# A nanobody against the helix and loop of Steroidobacter TnpB

The binder covers a short helix and the loop after it on the IS66 family insertion sequence element accessory protein TnpB from Steroidobacter. This surface mixes hydrophobic side chains with a glutamate and polar amides. All structures and binding effects described here are computed, and however reasonable they look, none has been measured.

Target: MMRPGAEVAVYLCVAPVDGRKQAASLALLVEQSLGRNVFEPALYVFTTRRRDRVRILYWERNGLCLWSKRLEQQQFIWPRSAPGETVTMNGRTLNALLDGFDVFSQGHRELEIRRVG

Starting nanobody: QVQLQESGGGLVQAGGSLRLSCKASGIIFSIYEMTWYRQAPGKERELVALINKGGRIITVDSVKGRFTISRDNVQNTVYLEMNNLKPEDTAVYYCNARNHKTGLRYWGQGTQVTVSS

Backbone model:
Amino acid sequence: MMRPGAEVAVYLCVAPVDGRKQAASLALLVEQSLGRNVFEPALYVFTTRRRDRVRILYWERNGLCLWSKRLEQQQFIWPRSAPGETVTMNGRTLNALLDGFDVFSQGHRELEIRRVG
Amino acid sequence: QVQLQESGGGLVQAGGSLRLSCKASGIIFSIYEMTWYRQAPGKERELVALINKGGRIITVDSVKGRFTISRDNVQNTVYLEMNNLKPEDTAVYYCNARNHKTGLRYWGQGTQVTVSS
């Protein structure tokens, strides 16, 4: 995946996730902990505790895809931690986050916080 | 009255095989996502494999290649075929049914699998 389309549905996991989890484990986390159907067309976005890495999980036709980006000298700006929460956004906002911008401090109207449960 | 009934557990030697079944009643089985979980003594319940209503499968890496989930929508039954069993597979295995559209979830009572060395 080079860059998501501007209108694609994106669900960002607020809590950091162990960087050793692979695509299948992340997909099971989406189903179990985030309560979402990993097979629907959407992007699931995770970071590690160090905030220097973003991983994007999605189902594509016949398999799981896991895209990863690591910042060599900086950290991604992530929303404040809250157990079980996801942030809903579109691909446009995700692209800004991937470029290192702070997309959370300005109260974006396109953002939605959803608690699982 | 919804009921999920697991069967097929037991004692088996390492390297052996077991086939678990979970028969569902009281639901429209074909529209439910079916999942096998397991819980070993002193450990948290973990997801092992899932099969969605369309037959797409995700299996956790630790058992991929050894465990196969399948479903029979005529018999309203989900299976877990377990091969090359190891002592670390010892656990109570639970069947779970989930309807992503309604959010309804149901659990079975579990079946014990014990793998001796």

Numbering runs sequentially along each chain and follows no antibody scheme. Mutations are always in the binder, and each variant is built on and compared with the current lead, initially the starting design.

## CDR2 and the surface around target F39

The first variant is L50F/R56K/T59V. Binder L50 rests against target E31 and F39, R56 lies on F39 and W59, and T59 grazes A24. Predicted affinity decreases, and the complex cannot be placed reliably. A phenyl ring may crowd position 50, though the three mutations cannot be separated.

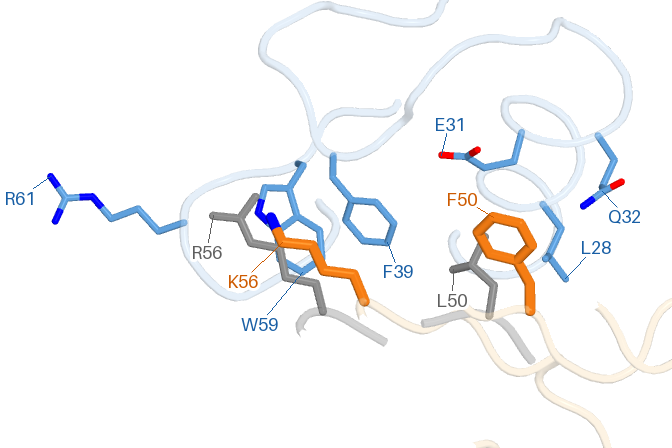
L50F and R56K near target E31, F39 and W59, with old side chains gray, new ones orange and target residues blue. Only one of the repeated predictions is pictured each time, with dashes for its possible hydrogen bonds; the discussion ignores those that don't recur across predictions.

N52I/I58M alters an asparagine touching target F39 and an isoleucine nestled among A24, A27, L28, F39 and L64. Again predicted affinity decreases, with no dependable binding geometry. Flexible methionine may fill that hydrophobic patch less well, or position 52 may need its polar group.

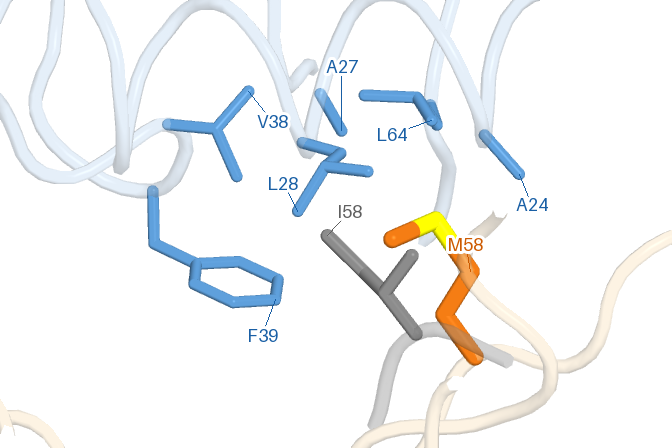
I58M among target A24, A27, L28, F39 and L64.

E33V/R56G removes a CDR1 carboxylate close to target E31 and the arginine lying across F39 and W59. Predicted affinity increases, making this the current lead. Both new residues contact the target only faintly, but binder N52 gains hydrogen bonds to E31 and N37, and T35 to Q32, while some hydrophobic contacts lapse. Relief of like-charge repulsion is a plausible cause, although the glycine may contribute.

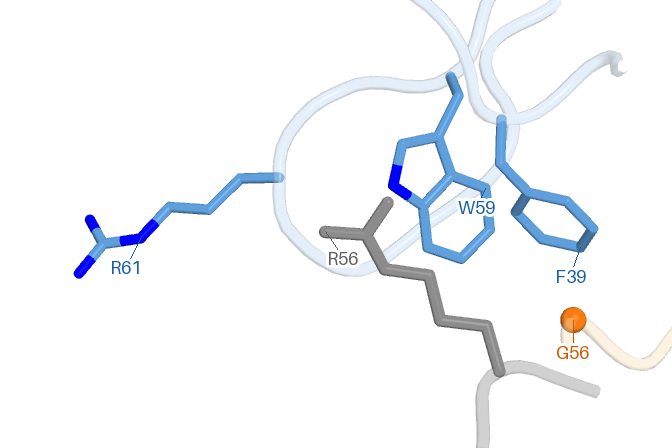
R56G beside target F39, W59 and R61.

## The polar contacts at target E31 and Q32

In N52K/H100Y, the asparagine being replaced bonds to target E31 and N37, and the CDR3 histidine to the backbone of E31 and G35. Predicted affinity decreases sharply, and the binder's placement becomes uncertain. Both replacements are longer, so they may overshoot these close-range partners.

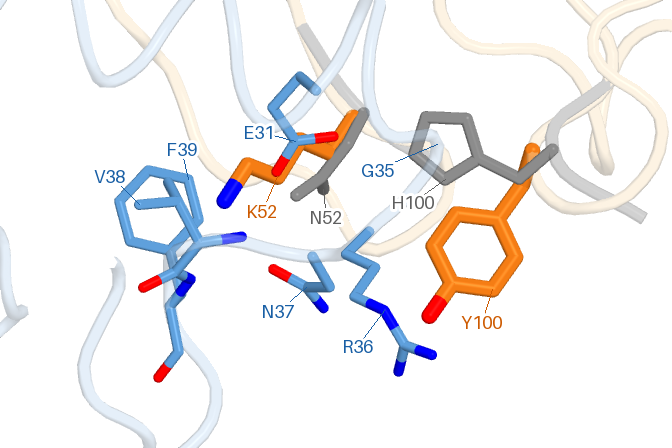
H100Y and N52K, overlaid on the earlier pose, near target E31, G35, N37 and F39.

N52V/I58N/R105L changes the same asparagine, the isoleucine on the hydrophobic patch, and an arginine bonded to the backbone of target Q32. A large decrease in predicted affinity follows, without a trustworthy pose. The likely problem is reversed chemistry: hydrocarbons replace hydrogen-bonding groups, while an amide faces a greasy surface.

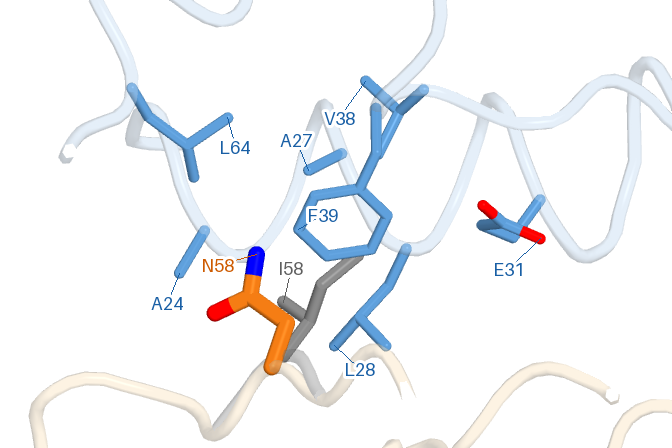
I58N, overlaid on the earlier pose, near target A24, A27, L28 and F39.

I57V/R98K pairs a residue at the fringe of target F39 with an arginine that leans on Q32 and bonds to its backbone. Predicted affinity is essentially unchanged, so the lead stays. V57 remains peripheral and K98 keeps the backbone bond, which may explain the tolerance, though binder H100 loses its bond to G35.

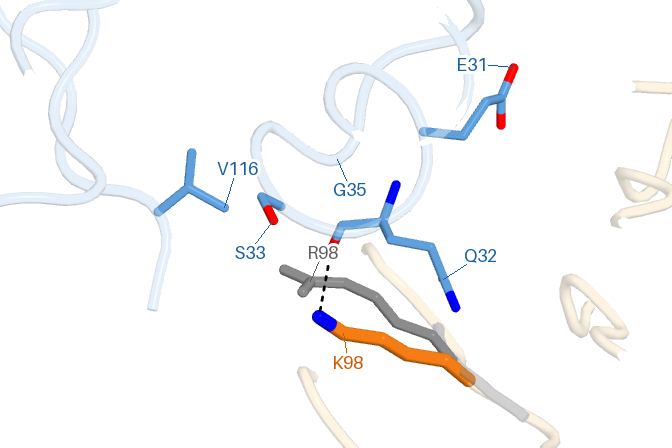
R98K beside target E31, Q32 and S33.

## The helix face around target L28

L50K/I58Y replaces the leucine against target L28 and E31 and the isoleucine against A24, A27, L28 and F39. Predicted affinity decreases steeply, and no reliable complex emerges. Burying a lysine could be costly even near E31, and tyrosine may be too large for its site.

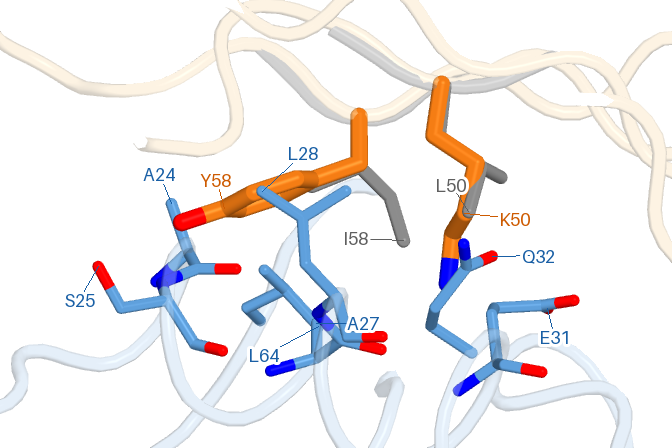
I58Y and L50K, overlaid on the earlier pose, near target A24, A27, L28 and E31.

L50Y/G56S changes that leucine again, along with the glycine skirting target F39. Here predicted affinity decreases and the pose is unresolved. As with phenylalanine, a ring may fit poorly at position 50, though serine could also disturb the loop.

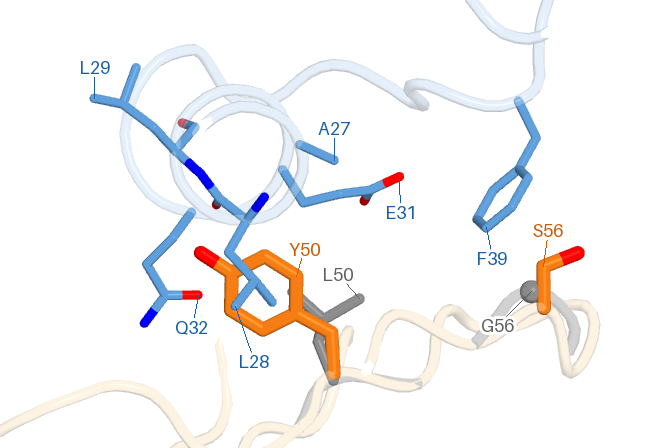
L50Y and G56S, overlaid on the earlier pose, near target L28, E31 and F39.

I58P/R98Y replaces the isoleucine on the hydrophobic patch and the arginine at target Q32. The variant shows a large decrease in predicted affinity and no credible docking. Proline could both reduce hydrophobic contact and distort the binder's backbone, leaving the tyrosine's own effect unknown.

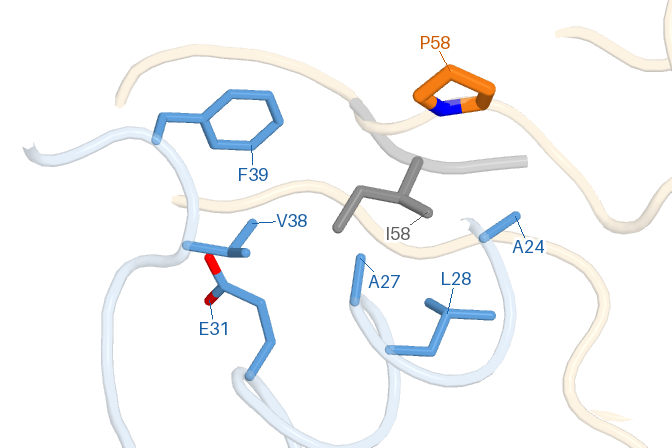
I58P, overlaid on the earlier pose, near target A24, A27, L28 and F39.

## The rim of the site and the CDR3 contacts

I31L/I57P involves one residue without lasting target contact and another that brushes F39. Predicted affinity holds steady, and neither mutation is kept. L31 stays clear and P57 skims target W59. The binder shifts, gaining a salt bridge from K53 to target E40 but losing hydrogen bonds from T35 to Q32 and N52 to E31, changes that may offset each other.

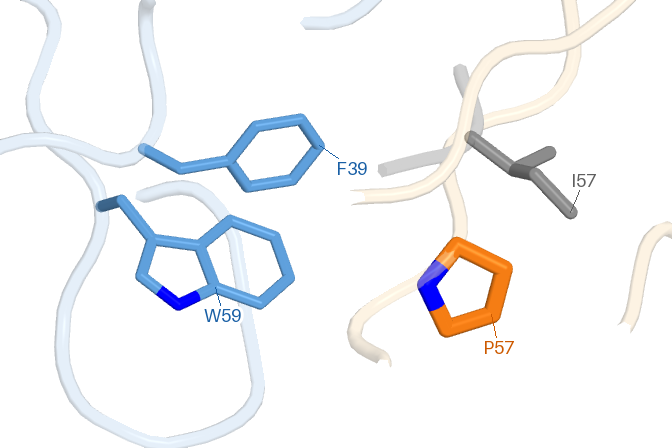
I57P near target F39 and W59.

N52D/N96T alters the asparagine bonded to target E31 and N37 and another bonded to Q32. There is little change in predicted affinity, and the lead stands. D52 retains only its contact with F39, T96 disengages, and binder T35 and R98 lose their bonds to Q32. The K53 bridge to E40 and added hydrophobic contact from L50 and I58 may compensate.

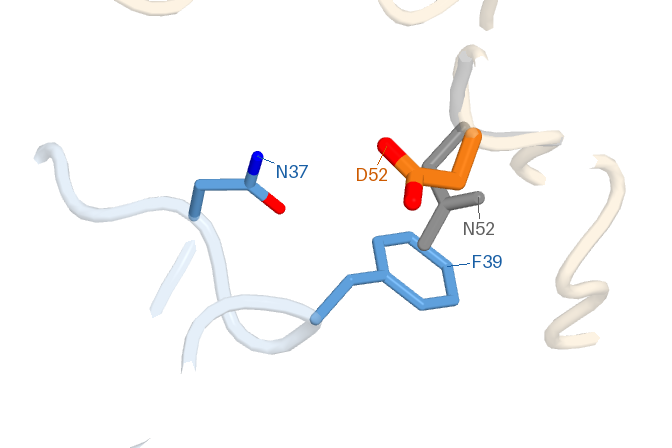
N52D beside target N37 and F39, with the old binder overlaid on the new pose.

R98Q/G103K replaces the arginine at target Q32 and a glycine just within reach of G117. Predicted affinity increases, and both mutations enter the current lead. Q98 preserves the backbone bond to Q32, while K103 only brushes L34 and G35. Position 98 apparently needs no positive charge, but the contacts do not explain the gain.

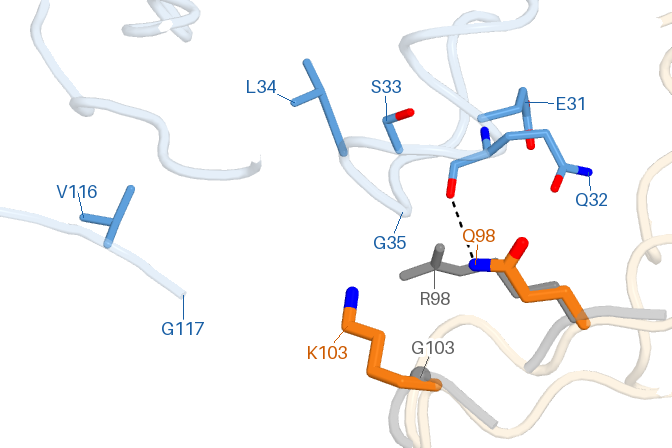
R98Q and G103K near target Q32, L34, G35 and G117.

F29L/I57N/Q98Y changes a residue away from the interface, one at the edge of target F39, and the glutamine bonded to Q32. Predicted affinity increases greatly, and this becomes the current lead. L29 and N57 stay peripheral, while Y98 lies against Q32. The binder shifts so that V33 meets E31, T35 meets L28 and framework L47 meets A24, giving up hydrogen bonds from T35 and Y37 to Q32. The ring may encourage this seating, though it is not tested alone. Its presence here also points to proline as the liability in I58P/R98Y.

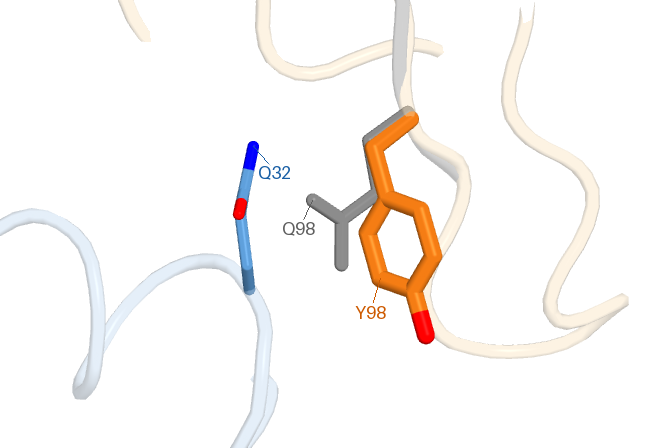
Q98Y beside target Q32, with the old binder overlaid on the new pose.

## Both ends of the helix and the adjoining loop

L50I/Y98R replaces the leucine, now against target A27 and L28, and the tyrosine on Q32. Predicted affinity decreases. The binder moves, bringing I50 to E31 and F39 and letting R98 form a salt bridge with E31. That bridge apparently cannot repay the contacts lost by V33, T35 and L47 along the helix.

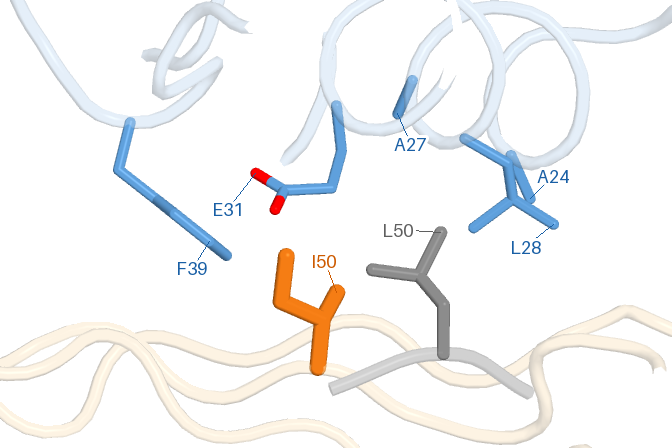
L50I near target A27, L28, E31 and F39.

N57M/K103T changes residues that lightly touch target F39 and the C-terminal V116 and G117, respectively. Predicted affinity stays about level, so the lead is retained. M57 remains marginal, T103 has no lasting contact, and binder L50 slips off A27. Neither mutated side chain seems to carry much of the interface.

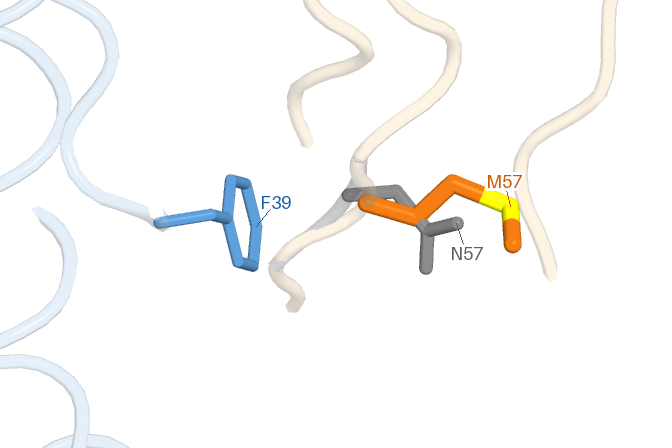
N57M beside target F39.

G56I/N57W enlarges two neighbors that both skim target F39. The result is a large decrease in predicted affinity. I56 reaches F39 and W59, but W57 finds no steady partner. The binder shifts, restoring hydrogen bonds to Q32 while V33, T35 and L47 lose their helix contacts. Added bulk, or lost glycine flexibility, may force a poorer seating.

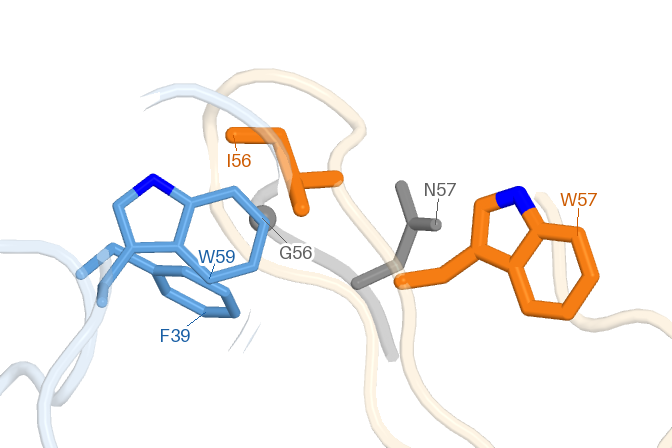
G56I and N57W near target F39 and W59.

## What the target wants

The best design is F29L/E33V/R56G/I57N/R98Y/G103K, with a confidently modelled interface and much higher predicted affinity than the start.

Final nanobody: QVQLQESGGGLVQAGGSLRLSCKASGIILSIYVMTWYRQAPGKERELVALINKGGGNITVDSVKGRFTISRDNVQNTVYLEMNNLKPEDTAVYYCNAYNHKTKLRYWGQGTQVTVSS

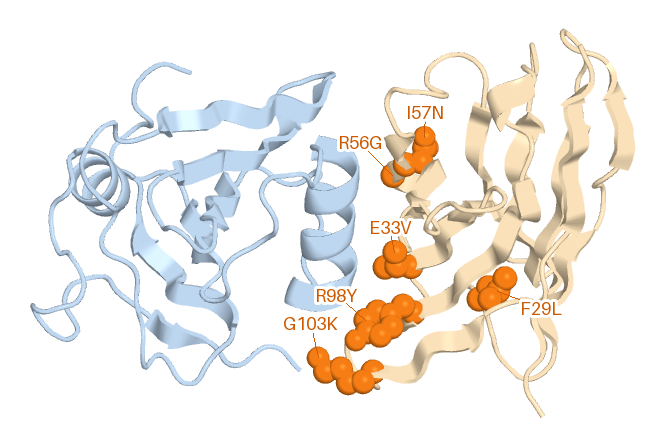
The final complex, with the target pale blue, the binder pale orange and side chains that differ from the start as orange spheres.

The predictions favor aliphatic side chains over target A24, A27, L28, F39 and L64, supplied by binder L47, L50 and I58 with help from T35. Every variant replacing L50 or I58 lowers predicted affinity, though always with other mutations present.

Near target E31, they favor a neutral residue such as valine at binder position 33 and a compact polar one at 52. Asparagine there bonds to E31 and N37, and aspartate is tolerated. At the helix end, Y98 covers Q32, R105 bonds to it, and H100 bonds to the backbone of Q32, S33 and G117.

Glycine is favored at binder position 56, while 57 and 103 accept varied side chains. The predictions argue against rings or charge at 50, replacing I58, and adding bulk at 56 and 57 together. An extra salt bridge or hydrogen bond appears to be a poor trade if it costs close contact along the target helix.